Researcher: This site sets exposed hydrophobic side chains beside acidic loops and a polar helix, so a binder must cover greasy surface while satisfying the charges and amides around it. The target is a response regulator receiver domain-containing protein from Sphingobacterium, and the binder is an antibody Fv.

Target: MRNYPIKLAFTDDSIFQQNMIQLLIERDTVFDLFFICGDGLDLIKRLEFEDELPEVCIIDFHMPNMGGVAAASEISARFPSIKLFGYTATTDFCEIKEFKRNGGVHVFPKTNPTSMLEKINSWTYNDDLCQV

Starting binder: VH: QVQLQESGPGLVKPSQTLSLTCSFSGFSISTPGNRVGWIRQPSGKGLEWLAHINSNGNTQYNPSLKSRLTISKDTSKNQVSLKITSVTAADTAVYFCARKNLRTRGFDSWGQGTLVTVSS VL: DIQMTQSTSSLSASVGDRVTITCRASQSINKALNWYQQKPGKAVKLLIYWASNLQSGVPSRFSGSGSGTDYTLTISSLQQEDFATYFCQQDSGLALTFGQGTKLEIK

Predicted structure:
Amino acid sequence: MRNYPIKLAFTDDSIFQQNMIQLLIERDTVFDLFFICGDGLDLIKRLEFEDELPEVCIIDFHMPNMGGVAAASEISARFPSIKLFGYTATTDFCEIKEFKRNGGVHVFPKTNPTSMLEKINSWTYNDDLCQV
Amino acid sequence: QVQLQESGPGLVKPSQTLSLTCSFSGFSISTPGNRVGWIRQPSGKGLEWLAHINSNGNTQYNPSLKSRLTISKDTSKNQVSLKITSVTAADTAVYFCARKNLRTRGFDSWGQGTLVTVSS
Amino acid sequence: DIQMTQSTSSLSASVGDRVTITCRASQSINKALNWYQQKPGKAVKLLIYWASNLQSGVPSRFSGSGSGTDYTLTISSLQQEDFATYFCQQDSGLALTFGQGTKLEIK
């Protein structure tokens, strides 16, 4: 078990989703919310500036200016230490496959954000100890 | 306990360079996620952000003042400095330094401020 | 630059009142909004970060809310020590901006 919270960034243009993630993390000692962005371009600009990168980024697929699939390619190339997870309502298998091809770790449906966070925690723990 | 203290010249003549130093304790600027910034407040007016510097040396400046500002750090002394060139009466203000926290994205610890007057 | 507007420059209220101070951004700031308290002779104090999160050591009578462009600071039962000037500040972009401030005067 970790002795420090997982550094998280969240990107989604939905105010509802942004509020939900804040509420969930506010009551959680597992994650430390570094920042929230409204689109992929804003995320990349923020990452370029920061002297401490998040360990995990959760990103929506469909956003103005730059969506999560395009952002995954950029983030994987420039910030390879970041574990990037998709969080989307899409059922388009081609988009999900492309996200993973672009360096995304996994894609979660927008149905249960608590379950998503629990699984990301498990993924991060397993990656630290033993890779599959 | 986090503490910051500003020091400055008090009085500066127009066209000269204003130099300010922030001395702090209870944290290190070399720790990622810590940053130190400068904010000023003219008498009876609001707060204006000037600049901040990150642990990796990246700087950000208020765009309206960028050509006149230089922020730097001395990690071994736990100090951050600000220089403002070509000062005018409009630069008369109380100058604060403050620690900016990456997680809150806010200035969570402030110095008490130092008054600088630009007068001939 | 993202401009922050506090349309009320001064507000008077009595001890025990519920007080609301508003702040509007010129564009959506994704809840990257902080509130500060400034009292004469004292260091500026961070009250609220991320629009609604209470900073450690700040009394629970303070709360923040809002999204998009419109944000509020609420003091649920005003105390004598709450006489101060309150500033909002956005951190959505790399260039940081403050509202003009709202001075809260106790009747």
């Amino acid at each position: 078990m970790r002795n420090y919270p997982i550094k998280l960034a969240f990107t989604d243009d939905s105010i509802f989703q942004q509020n939900m993630i804040q509420l969930l993390i506010e009551r959680d000692t597992v994650f430390d919310l570094f920042f929230i962005c409204g689109d992929g371009l804003d995320l990349i600009k923020r990452l370029e500036f920061e002297d401490e990168l998040p360990e995990v980024c959760i990103i929506d697929f469909h956003m103005p200016n730059m969506g999560g699939v395009a952002a995954a390619s950029e983030i994987s190339a420039r910030f390879p230490s970041i574990k990037l997870f998709g969080y989307t309502a899409t059922t388009d298998f081609c988009e999900i496959k492309e996200f993973k091809r672009n360096g995304g770790v996994h894609v979660f449906p927008k149905t249960n954000p608590t379950s998503m966070l629990e699984k990301i925690n498990s993924w991060t723990y397993n990656d630290d100890l033993c890779q599959v | 306990q986090v503490q910051l203290q500003e020091s400055g010249p008090g009085l500066v003549k127009p066209s000269q360079t204003l130099s300010l130093t922030c001395s702090f304790s209870g944290f290190s600027i070399s720790t990622p996620g810590n940053r130190v910034g400068w904010i000023r407040q003219p008498s009876g007016k609001g707060l204006e952000w000037l600049a901040h510097i990150n642990s990796n040396g990246n700087t950000q400046y208020n765009p309206s003042l960028k050509s006149r500002l230089t922020i730097s750090k001395d990690t071994s002394k736990n100090q951050v400095s600000l220089k403002i060139t070509s000062v005018t009466a409009a630069d008369t203000a109380v100058y604060f330094c403050a620690r900016k926290n990456l997680r809150t994205r806010g200035f969570d610890s402030w110095g008490q401020g130092t008054l600088v007057t630009v007068s001939s | 630059d993202i401009q922050m507007t506090q349309s009320t420059s001064s507000l008077s209220a009595s001890v025990g009142d519920r007080v609301t101070i508003t702040c509007r951004a010129s564009q959506s700031i994704n809840k990257a909004l902080n509130w500060y308290q400034q009292k004469p002779g004292k260091a500026v104090k961070l009250l609220i970060y991320w629009a609604s999160n209470l900073q450690s050591g700040v009394p629970s009578r303070f709360s923040g809310s809002g999204s998009g462009t419109d944000y509020t600071l609420t003091i649920s039962s005003l105390q004598q020590e709450d006489f101060a000037t309150y500033f909002c500040q956005q951190d959505s972009g790399l260039a940081l901006t403050f509202g003009q401030g709202t001075k809260l005067e106790i009747k």

Modeller: All structures and binding changes here are computed predictions, not laboratory measurements. Numbering runs sequentially along each chain rather than by an antibody scheme. Binder residues are marked heavy or light, and the reference is the best design so far.

Researcher: The first variant has heavy P to N at position 32 and R to F at position 103. The proline rests on target E52, while the arginine forms a salt bridge with target D32 and touches F34. Does the pair improve binding?

Modeller: No, predicted binding is far worse, and no reliable pose emerges. Losing the salt bridge is a plausible cost, but the two replacements cannot be separated here.

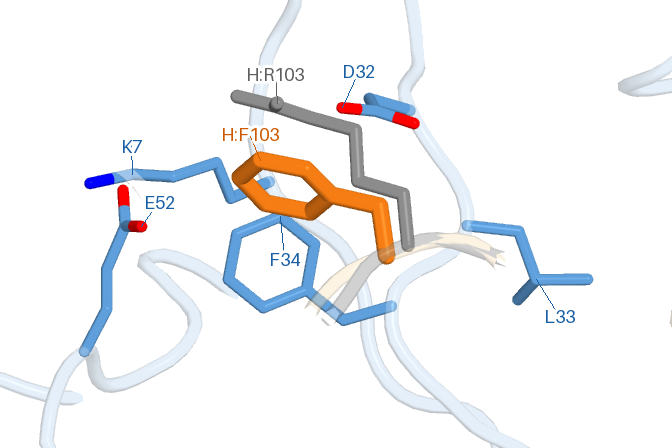
Heavy R to F at position 103, overlaid on the reference pose, with the old side chain gray, the new one orange and target residues including D32 and F34 blue. Here and below, any dashes link polar atoms that lie close in one sampled model; some don't hold up in repeat predictions, and the text doesn't count them.

Researcher: Heavy Q60 lies against target F49. Which way does binding move with heavy Q to V at position 60?

Modeller: Sharply upward in the prediction, and this variant becomes the reference. Valine still meets F49, and a compact hydrocarbon probably suits that ring better than a polar amide. Elsewhere, heavy R103 gains a salt bridge to target E52, and light N30 and K31 settle against target I36.

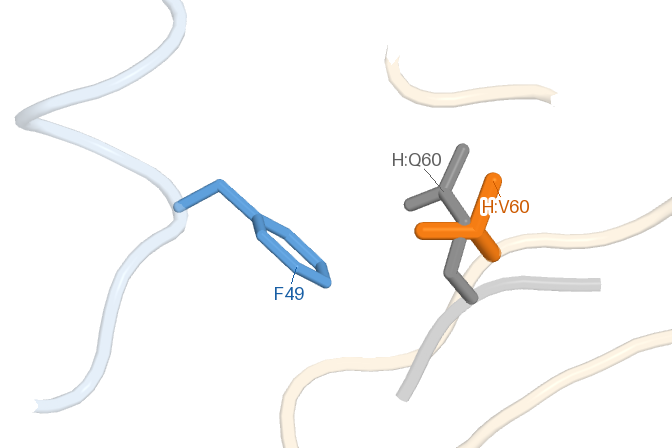
Heavy Q to V at position 60, beside target F49.

Researcher: Heavy R105 only grazes target F34 and F35. Does heavy R to I at position 105 enhance affinity over the reference?

Modeller: No, predicted affinity is diminished. Isoleucine merely brushes F34. Light K31 gains packing against target Q18 and Q22, but the backbones of light D91 and S92 lose their hydrogen bonds to target R46. The arginine may therefore help position the neighbouring light loop.

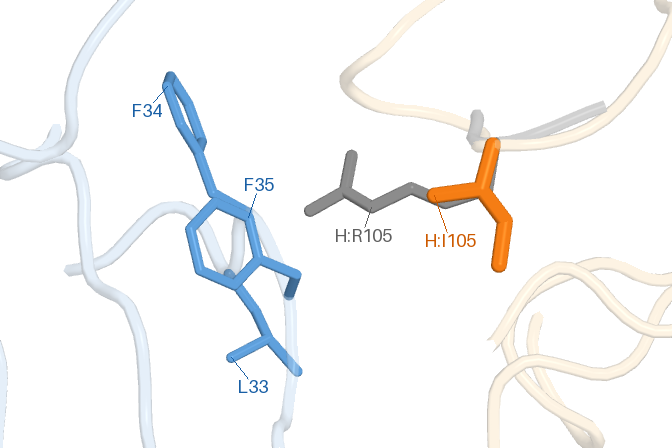
Heavy R to I at position 105, near target L33, F34 and F35.

Researcher: Light N30 hydrogen-bonds to target Q18 and contacts I36. Is complex formation favoured by light N to L at position 30?

Modeller: It is predicted to be disfavoured. Leucine lies along target I36, C37 and G38 but cannot make the Q18 bond, which may outweigh the added packing. Light K31 also trades packing against target I36 for Q22, and heavy R103 comes near the like charge of target K7.

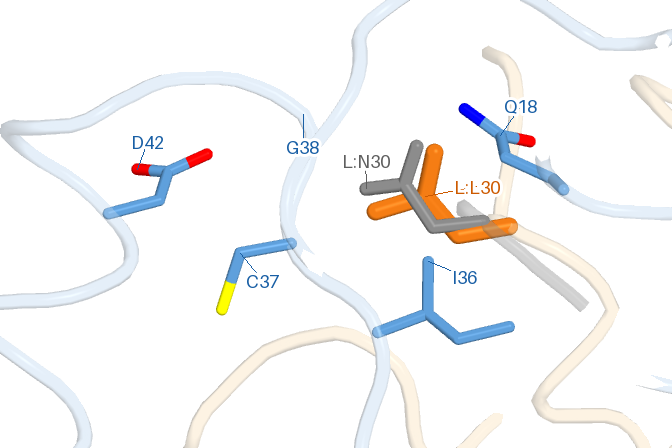
Light N to L at position 30, with target Q18, I36, C37 and G38.

Researcher: Heavy N34 skims target D51. Light W50 covers target F34, F35 and I36, and its backbone bonds to Q22. If heavy N to Q at position 34 and light W to F at position 50 were the only differences, would binding stay the same?

Modeller: No, it is expected to fall steeply, with no dependable pose. The smaller ring may cover that hydrophobic stretch less well, though the glutamine could also contribute.

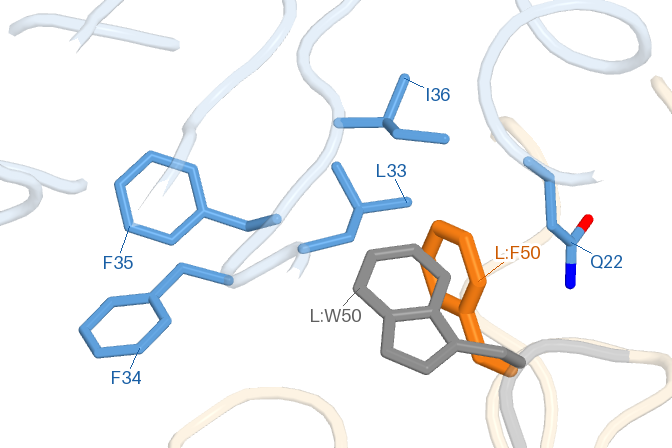
Light W to F at position 50, overlaid on the reference pose near target Q22, F34, F35 and I36.

Researcher: Light D91 bonds through its backbone to target R46. Does light D to Y at position 91 make it bind better?

Modeller: No, modelled binding is much worse, and the binder's placement is uncertain. A backbone bond could in principle survive, so the likelier problem is the ring's bulk or the loss of negative charge near R46.

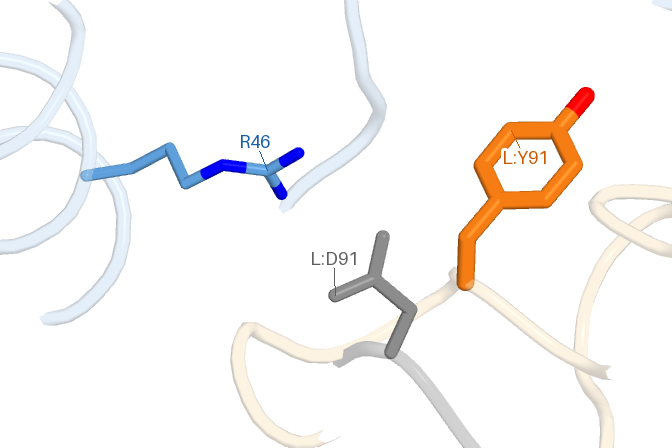
Light D to Y at position 91, with target R46.

Researcher: Heavy N56 touches target D51, while heavy N58 rests on target F49 and bonds to its backbone. In which direction does binding go with heavy N to H at position 56 and N to Y at position 58?

Modeller: Far downward in the prediction, without a trustworthy pose. Two larger rings may crowd this target loop, but neither can be blamed alone.

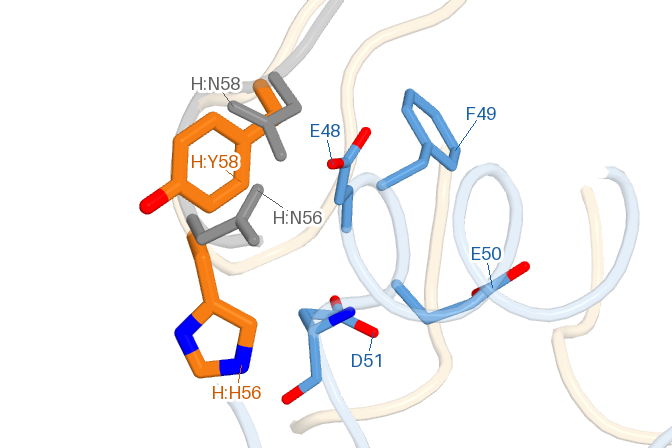
Heavy N to H at position 56 and N to Y at position 58, overlaid on the reference pose near target F49 and D51.

Researcher: Light N53 hydrogen-bonds to target Q22. Is affinity enhanced by light N to F at position 53?

Modeller: No, computed affinity is greatly diminished, and the complex has no clear arrangement. Phenylalanine cannot pair with the glutamine's amide as asparagine does, which suggests that this spot needs a polar partner.

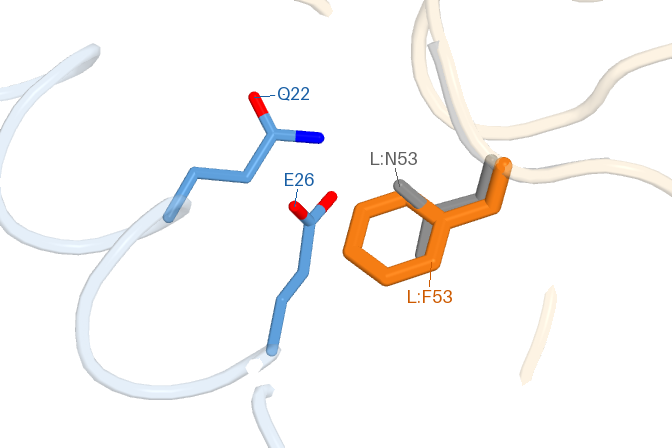
Light N to F at position 53, overlaid on the reference pose near target Q22 and E26.

Researcher: The backbone of heavy G33 bonds to target D51. Does heavy G to H at position 33 favour or disfavour the complex?

Modeller: The prediction strongly disfavours it and leaves the contacts unresolved. Glycine allows close approach and unusual backbone angles, and histidine may deny the loop either.

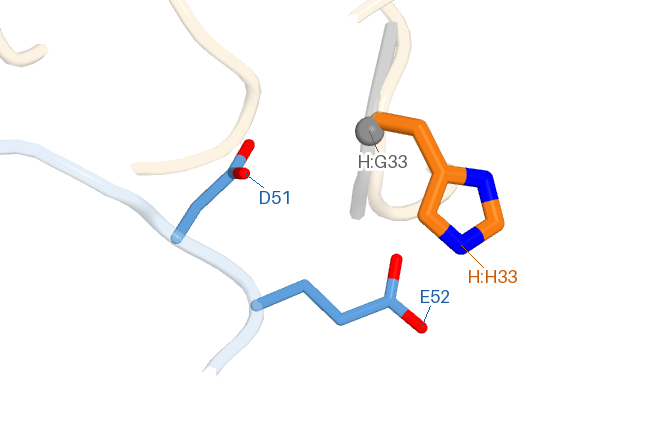
Heavy G to H at position 33, overlaid on the reference pose near target D51 and E52.

Researcher: Heavy P32 now sits against target D51, and heavy R35 forms salt bridges with target E50 and D51. With only heavy P to D at position 32 and R to Q at position 35, would binding be unchanged?

Modeller: No, a large decrease is predicted, with no settled pose. Together the replacements remove a positive charge and add a negative one opposite an acidic loop, so a charge mismatch seems likely.

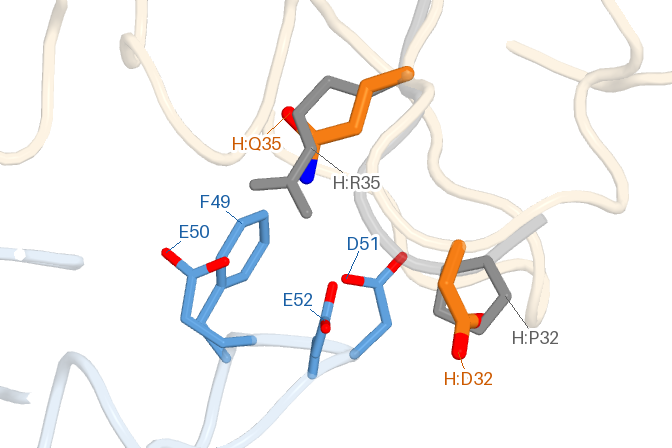
Heavy P to D at position 32 and R to Q at position 35, overlaid on the reference pose near target E50, D51 and E52.

Researcher: Light K31 bonds to target N19 and Q22 and touches I36, while light L94 lies against target R46 and F49. Do light K to N at position 31 and L to W at position 94 improve binding?

Modeller: No, predicted binding is far weaker. Asparagine keeps both hydrogen bonds but loses I36, and tryptophan keeps the leucine's partners while reaching target K45. These modest contact changes do not explain so large a drop.

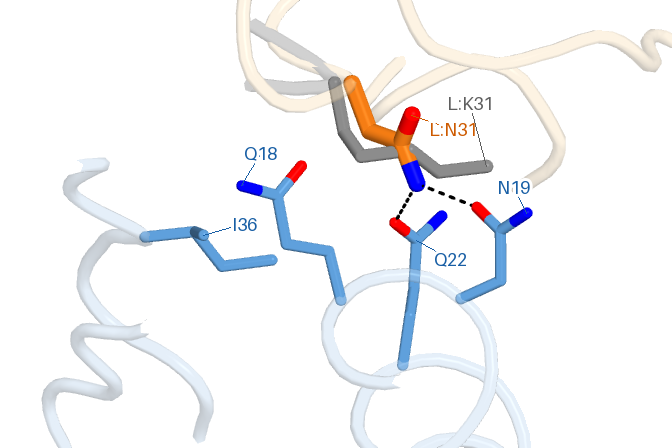
Light K to N at position 31, with target N19, Q22 and I36.

Researcher: Heavy N56 contacts target D51, and light G93 just brushes target R46. Which way does binding move with heavy N to D at position 56 and light G to S at position 93?

Modeller: Upward: predicted binding improves, and both replacements join heavy V60 in the reference. The pose shifts, leaving the aspartate without a steady contact and the serine grazing target F49. Heavy R35 exchanges target E50 for E52, and heavy N54 and N58 bond to the backbone of target D51. The bonds from heavy G33 to target D51 and heavy N54 to target F49 disappear. The gain may come from this repositioning, but neither replacement can be credited alone.

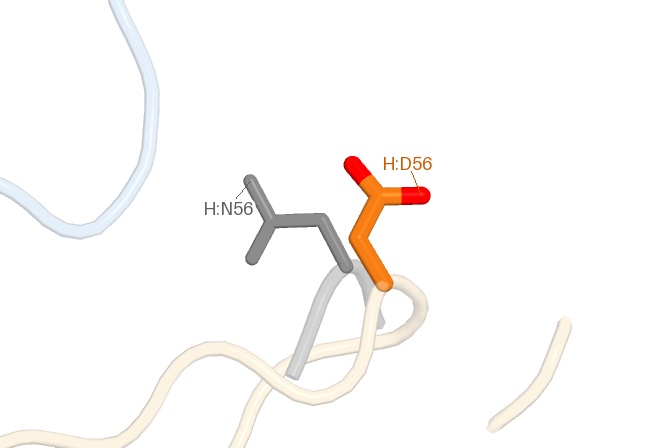
Heavy N to D at position 56, with the earlier binder overlaid on the variant's pose and no target residue close enough to draw.

Researcher: Heavy R103 still lies against target D32 and forms a salt bridge with it. Does heavy R to L at position 103 enhance affinity over this reference?

Modeller: No, expected affinity is greatly diminished, and no pose is convincing. This time the arginine is replaced alone, supporting the inference that its charge matters and that neither leucine nor the earlier phenylalanine can stand in for it.

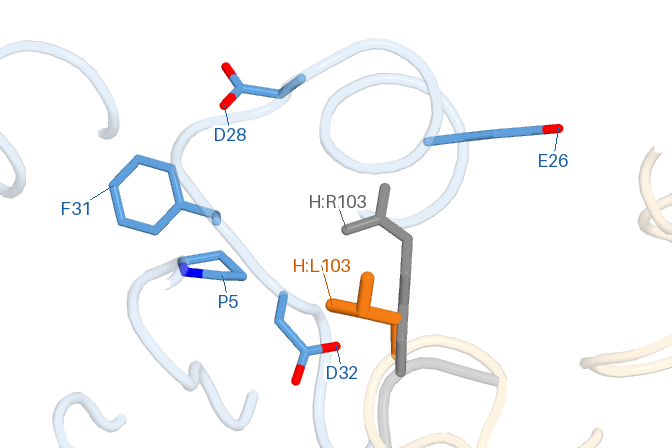
Heavy R to L at position 103, with target D28, F31 and D32.

Researcher: Light K31 touches target Q18 and bonds to N19 and Q22, and the backbone of light D91 holds target R46. Is the complex favoured by light K to R at position 31 and D to R at position 91?

Modeller: It is heavily disfavoured in the prediction, with no reliable contacts to read. Reversing the charge near R46 may cause repulsion. That fits the tyrosine result, where the acid is also lost, although the replacement at light position 31 could share the blame.

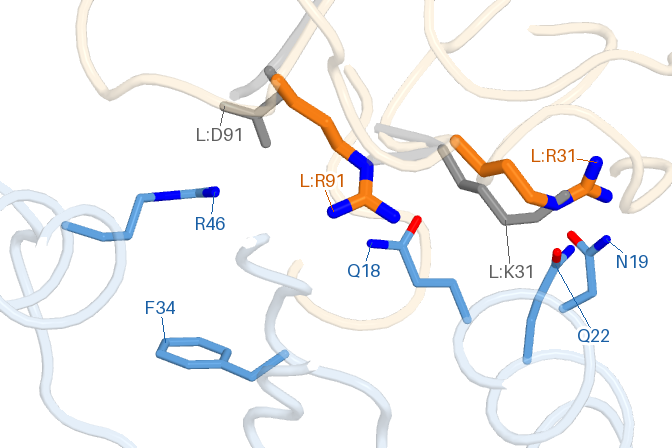
Light K to R at position 31 and D to R at position 91, overlaid on the reference pose near target N19, Q22 and R46.

Researcher: Light W50 spans target Q22 and L33 through I36, keeping its backbone bond to Q22. If light W to Y at position 50 were the only difference, would binding hold steady?

Modeller: No, it is predicted to drop sharply, and the pose becomes uncertain. Together with the phenylalanine variant, this suggests that an aromatic ring alone is insufficient and that the patch needs the breadth of the indole.

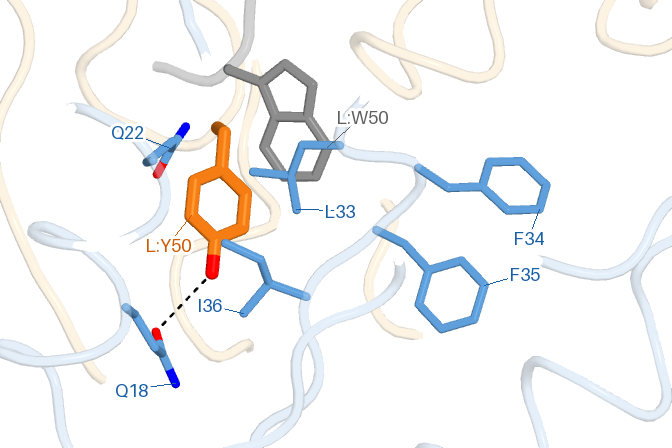
Light W to Y at position 50, with target Q22, F34, F35 and I36.

Researcher: Which design ranks highest overall?

Modeller: The one with heavy Q to V at position 60, heavy N to D at position 56 and light G to S at position 93. Its predicted binding is far better than the start's, though confidence in the modelled interface is only moderate.

Final binder: VH: QVQLQESGPGLVKPSQTLSLTCSFSGFSISTPGNRVGWIRQPSGKGLEWLAHINSDGNTVYNPSLKSRLTISKDTSKNQVSLKITSVTAADTAVYFCARKNLRTRGFDSWGQGTLVTVSS VL: DIQMTQSTSSLSASVGDRVTITCRASQSINKALNWYQQKPGKAVKLLIYWASNLQSGVPSRFSGSGSGTDYTLTISSLQQEDFATYFCQQDSSLALTFGQGTKLEIK

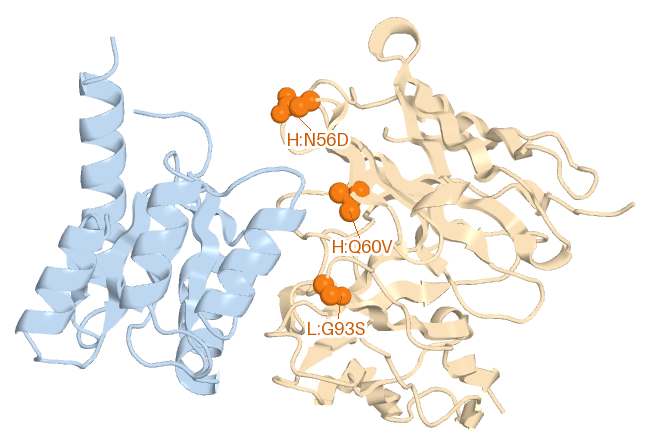
The whole final complex, with the target pale blue, the binder pale orange and side chains that differ from the start as orange spheres.

Researcher: What does this target want from a binder?

Modeller: The predictions favour tryptophan at light 50 over target L33 through I36, and arginines facing the acids: heavy R103 at target D32 and, on evidence from a paired replacement, heavy R35 at target D51 and E52. They favour small hydrogen-bonding side chains at light 30 and 53 for target Q18 and Q22, and aspartate at light 91 near target R46. Heavy R105 is preferred to isoleucine, and in the final pose it pairs with target E50.

Compact valine is preferred to glutamine at heavy 60, although its partner changes from target F49 to D51 in the final pose. There light L94 covers target F49, and heavy N54 and N58 hold the backbone of target D51. Heavy D56 and light S93 are supported only as a pair. The predictions argue against trading charged or hydrogen-bonding contacts for hydrophobic ones, shrinking light W50, or putting bulky rings into the heavy loops beside target F49 through E52.